# Mutations in a minibinder against MraZ

The target is the transcriptional regulator MraZ from Opitutaceae.

Target sequence: MTPQGTAVYSGEYRHALDDKNRLTIPSPWRTPAAIGVSFLAVPQHDDEGNRFIAVLTPAKVASIHAKSDQIPISNVKGRQALARFFSKSKDFSYDKQGRAAISPDHCEHAGITRDAVLVGSMDNFFIYSPETWARISKPEADDNSVLAQLGI

Starting binder sequence: SKEIRKIRKLAYESAQLIEQIQRGINPEENLKKLKKLLKKLKKLIKKEGLEDSRYFQIYKYFDGEYELLKEQYEEEQRRNQ

Predicted complex (target, then binder):
Amino acid sequence: MTPQGTAVYSGEYRHALDDKNRLTIPSPWRTPAAIGVSFLAVPQHDDEGNRFIAVLTPAKVASIHAKSDQIPISNVKGRQALARFFSKSKDFSYDKQGRAAISPDHCEHAGITRDAVLVGSMDNFFIYSPETWARISKPEADDNSVLAQLGI
Amino acid sequence: SKEIRKIRKLAYESAQLIEQIQRGINPEENLKKLKKLLKKLKKLIKKEGLEDSRYFQIYKYFDGEYELLKEQYEEEQRRNQ
Repeated sequence: MTPQGTAVYSGEYRHALDDKNRLTIPSPWRTPAAIGVSFLAVPQHDDEGNRFIAVLTPAKVASIHAKSDQIPISNVKGRQALARFFSKSKDFSYDKQGRAAISPDHCEHAGITRDAVLVGSMDNFFIYSPETWARISKPEADDNSVLAQLGI
Repeated sequence: SKEIRKIRKLAYESAQLIEQIQRGINPEENLKKLKKLLKKLKKLIKKEGLEDSRYFQIYKYFDGEYELLKEQYEEEQRRNQ
């Protein structure tokens, strides 16, 4: 019996952006409490240079804030990495119809023009261009082995 | 500052309690703890004048999650009686 009070970020959803650069957040990923609340959209890339946007929940942002307080003042490299992480990040929120705008800079980063693919990752979701997701979405032979190394 | 660090700590602890309740871990006790933490978090954010900050948005989000989890727990208790 899974509680029905929180968003569960799973699945894959495709949407065309409207004339205001908005896409629809899947209804399973929405709660009434989150309407108008700022998630954090972070431009990212993987080890192969594929570009996407990570959308972090308020809970994840709270975790990052608390952990940043644990970085010693002498760890200049860590503090600079964190500053770079936040420097290109933007607020991301959806309205009561589930529409959320993506900034032009983030669309350019991820190669998003007309269509976006939203992919759940349990704690977060990602926004890809359809071309990027097509390249990386195929299962790989070692997927189960990799997941087992993560304790899944 | 000390006050900001305390706000961040309370927010993180609130997020942990929400996760525990979602997993069914001591939900009655943890709902009570969460209510107390959120009350303290709200008061501290307001005392510091941070109602226009991301901290207050995080508080509102957690408060909404608390209400949904509380109602879900109470409905489950009615069905189990």

Every gain, loss or lack of change described here, like every structure, is computed rather than measured.

## Gln57Asn/Gly64Trp

Gln57Asn/Gly64Trp, in binder helix 3, is predicted to diminish binding relative to the starting design, which remains the template. Originally, Gln57 hydrogen-bonds to target Ser38, including its backbone, and Gly64 only grazes target Ala33. The mutant cannot be placed reliably on MraZ. Asparagine may be too short or tryptophan too bulky, but their effects cannot be separated.

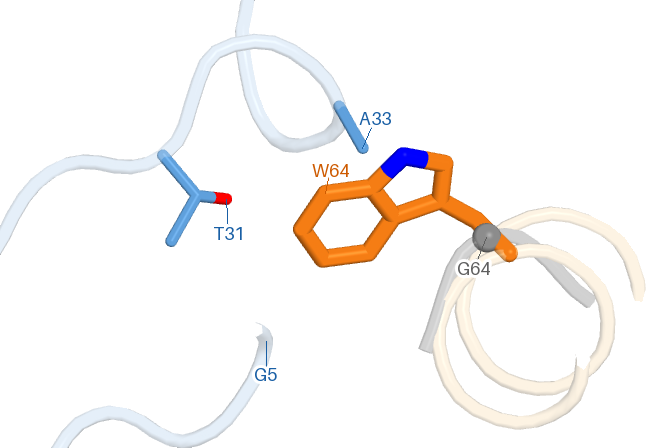
Gly64Trp, with the old side chain in gray, the new one in orange, and target Gly5, Thr31 and Ala33 in blue. In every panel, a dashed line is a polar contact in that particular model; a bond that most other predictions lack is treated as absent in the text.

## Arg8His

Arg8His, in helix 1, is predicted to boost binding greatly. Arginine lies against target His65 and forms a salt bridge with target Asp69. Histidine packs against both and hydrogen-bonds to Asp69 and the His65 backbone, suggesting that a compact polar ring suits this target helix better than a long charged chain.

Elsewhere, binder Tyr55, Ile58 and Phe62 gain packing against target His65, Val61 and Pro58, respectively, while binder Gln57 loses hydrogen bonding to target Ser38. This mutant becomes the template.

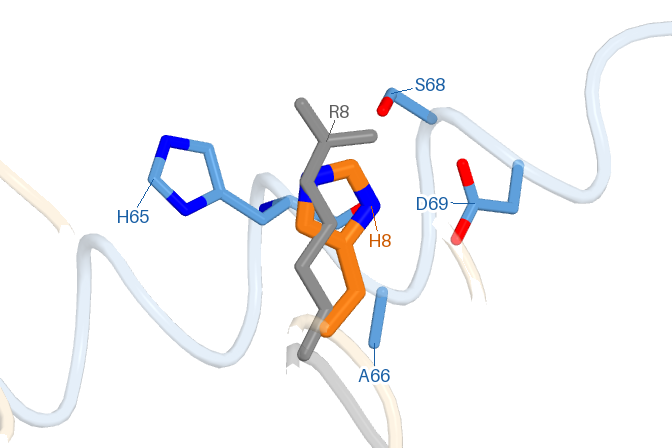
Arg8His with target His65, Ala66, Ser68 and Asp69.

## Gln22Glu/Phe62Leu

The predicted effect of Gln22Glu/Phe62Leu is strongly negative, and the pair is dropped. In the template, Gln22 on helix 1 hydrogen-bonds to target Thr6, and Phe62 on helix 3 covers target Pro58, Ala59 and Ala62. No dependable binding geometry emerges for the mutant. Glutamate lacks the amide's hydrogen-bond donor and leucine offers less nonpolar surface, so either could be responsible.

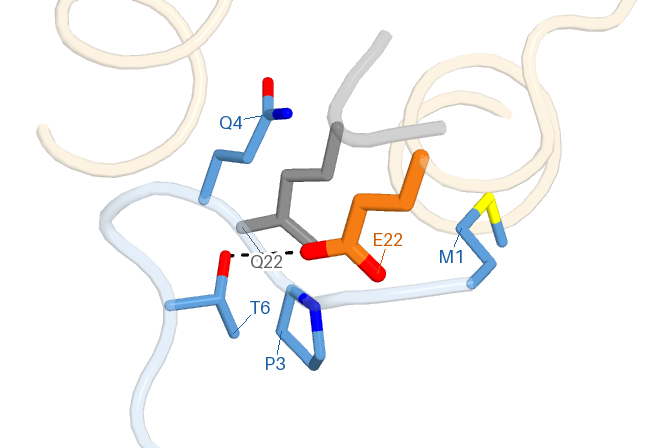
Gln22Glu with target Met1, Pro3, Gln4 and Thr6.

## Arg54Met

Arg54Met, in helix 3, is predicted to destabilize the complex. Arginine hydrogen-bonds to the backbone of target Ser38, rests on Leu40 and forms a salt bridge with Asp91. Methionine merely brushes target Leu40, Val61 and His65, and binder Ile58 loses its packing against target Pro58. The site appears to need polar interactions that methionine cannot supply, and Arg54 stays.

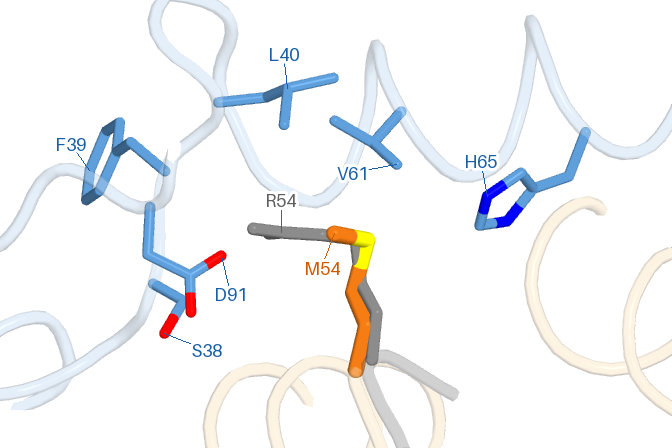
Arg54Met with target Ser38, Leu40, Val61, His65 and Asp91.

## Ala11Gly/Arg54Lys

Ala11Gly/Arg54Lys is predicted to diminish binding sharply and is not adopted. Binder Ala11 makes only marginal contact with target Ala62, but glycine could loosen helix 1. Lysine keeps the charge of Arg54, yet may be unable to span the target's Ser38 backbone and Asp91 as a guanidinium group does. Both ideas are tentative, since the mutant's placement is uncertain.

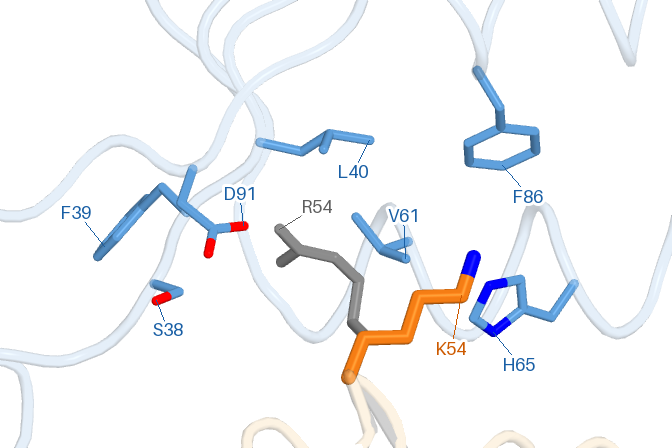
Arg54Lys, overlaid on the template's pose, with target Ser38, Phe39, Leu40 and Asp91.

## Ala11Tyr/Gly64Leu

For Ala11Tyr/Gly64Leu, the predicted effect is strongly negative, leaving the template unchanged. The small original residues sit just within reach of target Ala62 and Ala33, respectively. Enlarging both yields no convincing complex, perhaps because at least one position lacks room for a large side chain.

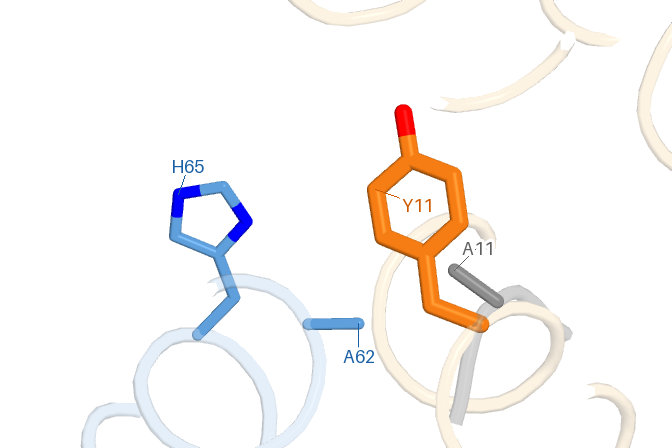
Ala11Tyr, overlaid on the template's pose, with target Ala62 and His65.

## Gln57Asp

Gln57Asp is predicted to destabilize the complex severely, so glutamine is retained. In this template, Gln57 only skims target Ser38, and the mutant has no reliable bound structure, so contacts do not explain the size of the loss. A shorter, negatively charged side chain may be poorly tolerated beside this target loop.

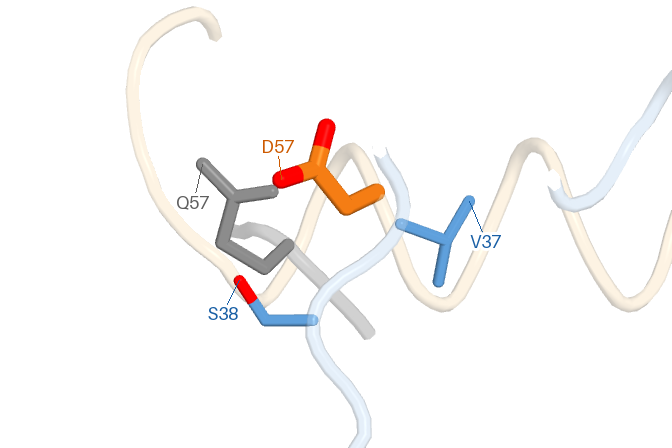
Gln57Asp with target Val37 and Ser38.

## Ala15Leu/Leu68Ile

Ala15Leu/Leu68Ile is predicted to boost binding. On helix 1, Leu15 meets target Ala59 as alanine does, but with a larger nonpolar side chain. On helix 3, Ile68 settles against target Gly5, which leucine scarcely reaches.

Binder Arg54 and Gln57 gain hydrogen bonds to the backbones of target Phe39 and Ser38, respectively. Meanwhile, binder His8 loses its bond to the target His65 backbone, and binder Phe62 loses packing against target Pro58. A closer overall fit may explain the gain, although neither mutation can be credited alone. Both enter the template.

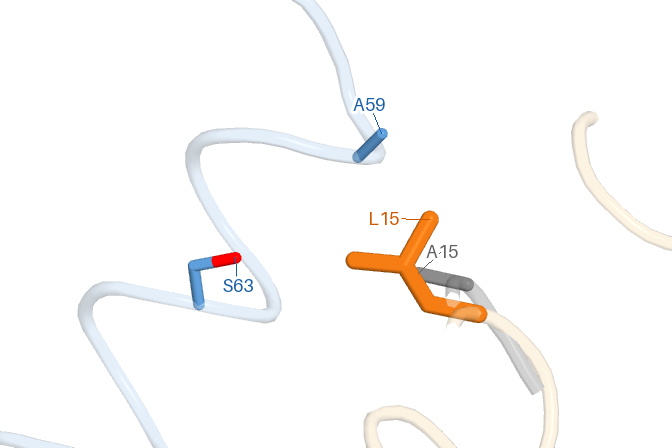
Ala15Leu with target Ala59 and Ser63.

## Arg5Lys/Gln22Lys

The predicted effect of Arg5Lys/Gln22Lys, at opposite ends of helix 1, is positive. Lys5 lies against target Asp69 just as arginine does, while Lys22 replaces a hydrogen bond to target Thr6 with packing against it. Lysine's methylene chain may suit the threonine methyl group, but these modest contact changes offer no clear explanation. Both lysines are carried forward.

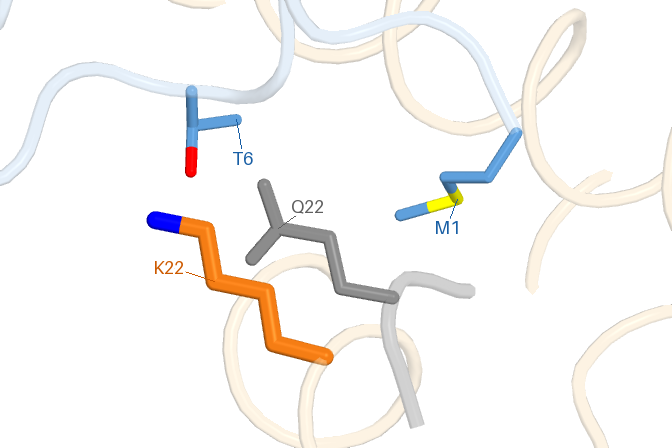
Gln22Lys with target Met1 and Thr6.

## Ile58Ala/Glu76Leu

Ile58Ala/Glu76Leu, in helix 3, is predicted to diminish binding greatly and is set aside. Binder Ile58 covers a nonpolar patch formed by target Pro58, Val61 and Ala62, whereas Glu76 has no lasting target contact. The mutant finds no well-defined binding mode. Loss of the isoleucine's packing is a plausible cause, though it is not tested alone.

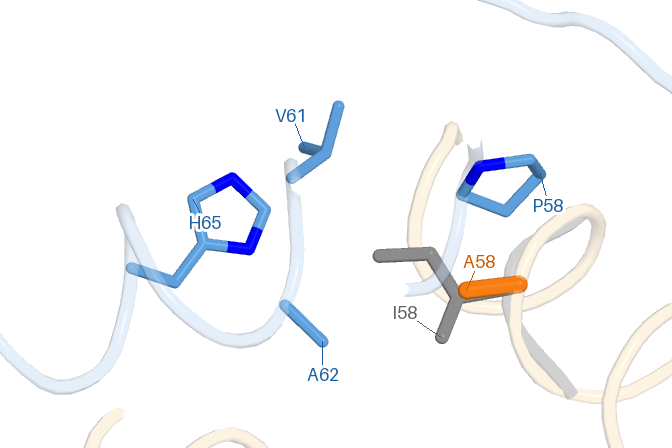
Ile58Ala, overlaid on the template's pose, with target Pro58, Val61, Ala62 and His65.

## Glu65His/Arg79Trp

Glu65His/Arg79Trp, also in helix 3, is predicted to destabilize the complex markedly. Glu65 rests against target Thr6, but histidine finds no steady partner, and position 79 has none before or after. The binder shifts, losing the packing of its Lys5 against target Asp69 and its Lys22 against target Thr6. The disturbance thus seems to reach both ends of the interface. Neither mutation is kept.

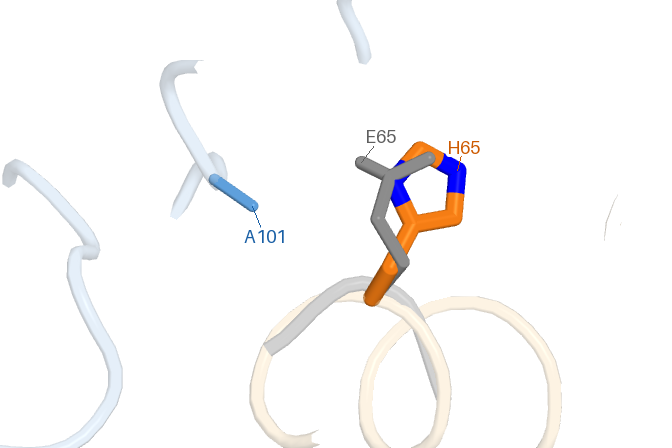
Glu65His, with the old binder overlaid on the new pose, and target Ala101.

## His8Arg/Tyr61Trp

His8Arg/Tyr61Trp has a strongly negative predicted effect, so the template stands. Arg8 restores the salt bridge with target Asp69 in place of histidine's packing and hydrogen bond there. On helix 3, Trp61 keeps tyrosine's contacts with target Ala34, Val37 and Pro58 and adds Phe39 and Thr57, but binder Lys5 and Lys22 lose their packing.

Given the Arg8His result, the reversal probably contributes to the loss. Tryptophan's broader contact does not rescue the mutant, and its own effect is unknown.

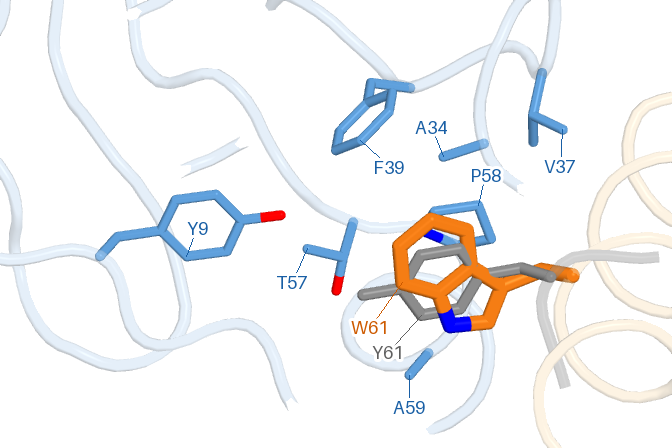
Tyr61Trp with target Ala34, Val37, Phe39, Thr57 and Pro58.

## Phe62Gln

Phe62Gln is predicted to diminish binding severely and is discarded. The phenyl ring lies across target Ala59 and Ala62, and with glutamine the binder no longer docks convincingly. These alanine methyl groups probably need a nonpolar partner, as they offer an amide no hydrogen bonds to replace those it makes with water.

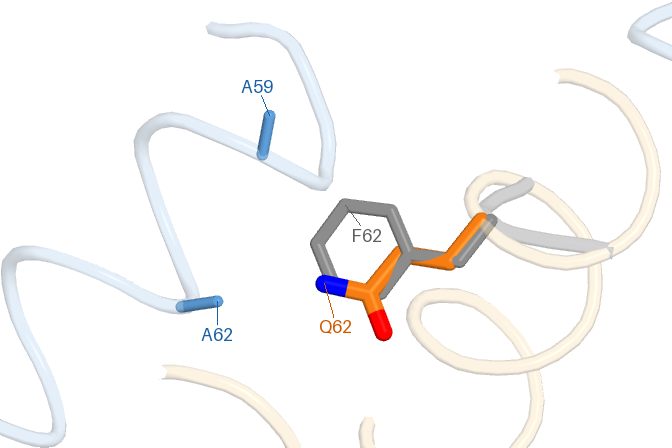
Phe62Gln, overlaid on the template's pose, with target Ala59 and Ala62.

## Lys5Ile/Tyr55Pro

Lys5Ile/Tyr55Pro is predicted to destabilize the complex greatly, and neither mutation is retained. In the template, Lys5 contacts target Asp69 and Tyr55 leans on target His65, while the mutant's orientation is unresolved. Proline removes an aromatic ring and may distort helix 3, and isoleucine puts a nonpolar group beside a carboxylate. Either could contribute.

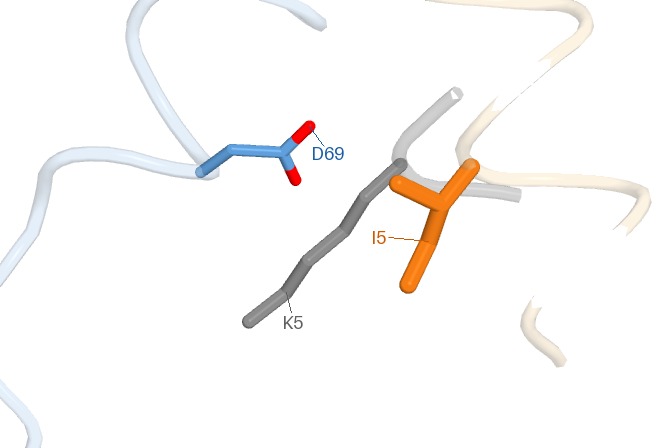
Lys5Ile with target Asp69.

## Tyr12Glu/Leu69Trp

The predicted effect of Tyr12Glu/Leu69Trp is negative, and the template is kept. On helix 1, Tyr12 covers target Ser63 and Ala66, whereas glutamate retains only Ala66. On helix 3, Trp69 trades leucine's contact with target Thr6 for Pro3.

Binder Gln72 also reaches target Pro3, and binder His8 regains its bond to the target His65 backbone, but binder Lys22 leaves target Thr6. The lost packing around Ser63 and Thr6 may outweigh these gains.

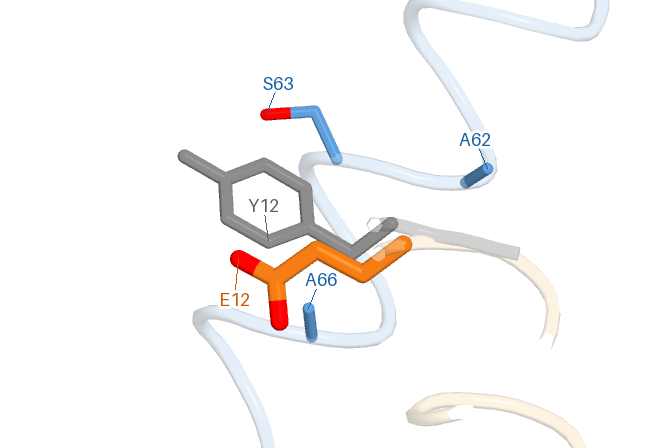
Tyr12Glu with target Ala62, Ser63 and Ala66.

## Lys5Arg

Lys5Arg is predicted to leave binding essentially unchanged, and the template keeps lysine. Both long, positively charged side chains lie against target Asp69. Their apparent equivalence suggests that Gln22Lys supplies the gain in the earlier Arg5Lys/Gln22Lys mutant.

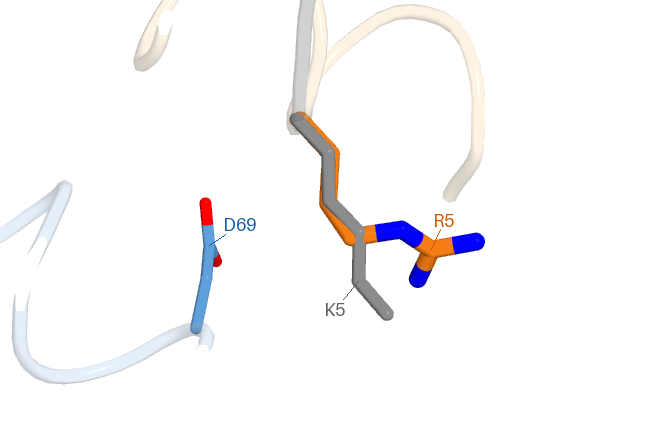
Lys5Arg with target Asp69.

## Arg5Lys/Arg8His/Ala15Leu/Gln22Lys/Leu68Ile

The best design overall combines these mutations. Together they are predicted to boost binding greatly over the starting design, and the interface is modelled with confidence.

Final binder sequence: SKEIKKIHKLAYESLQLIEQIKRGINPEENLKKLKKLLKKLKKLIKKEGLEDSRYFQIYKYFDGEYEILKEQYEEEQRRNQ

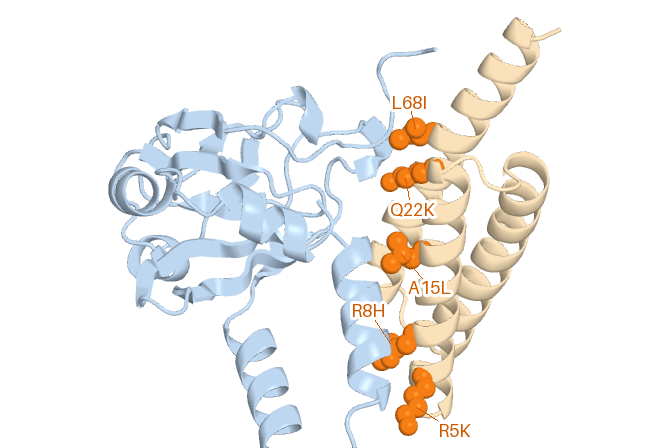
The final complex, with the target in pale blue, the binder in pale orange, and side chains that differ from the start as orange spheres.

## What the predictions favor against MraZ

The predictions favor nonpolar coverage of the target helix from Pro58 to Ala66, supplied by aliphatic Leu15 and Ile58 and aromatic Tyr12, Tyr55, Tyr61 and Phe62 on the binder. Of these, Phe62 has the most direct support. At target His65 and Asp69, they strongly prefer histidine to arginine at binder position 8, while position 5 accepts lysine or arginine.

They also favor polar anchors, with binder Arg54 linking target Asp91 and the Ser38 backbone, and binder Gln57 offering a neutral amide to Ser38. Around target Gly5 and Thr6, the preferred design packs with Lys22, Glu65, Ile68 and Leu69, although the benefit of Ile68 cannot be separated from that of Leu15.

Single mutants argue against methionine at binder position 54, aspartate at 57 and glutamine at 62. Less conclusively, paired mutants argue against bulky residues at 11 and 64, a small residue at 58, and helix-weakening glycine at 11 or proline at 55.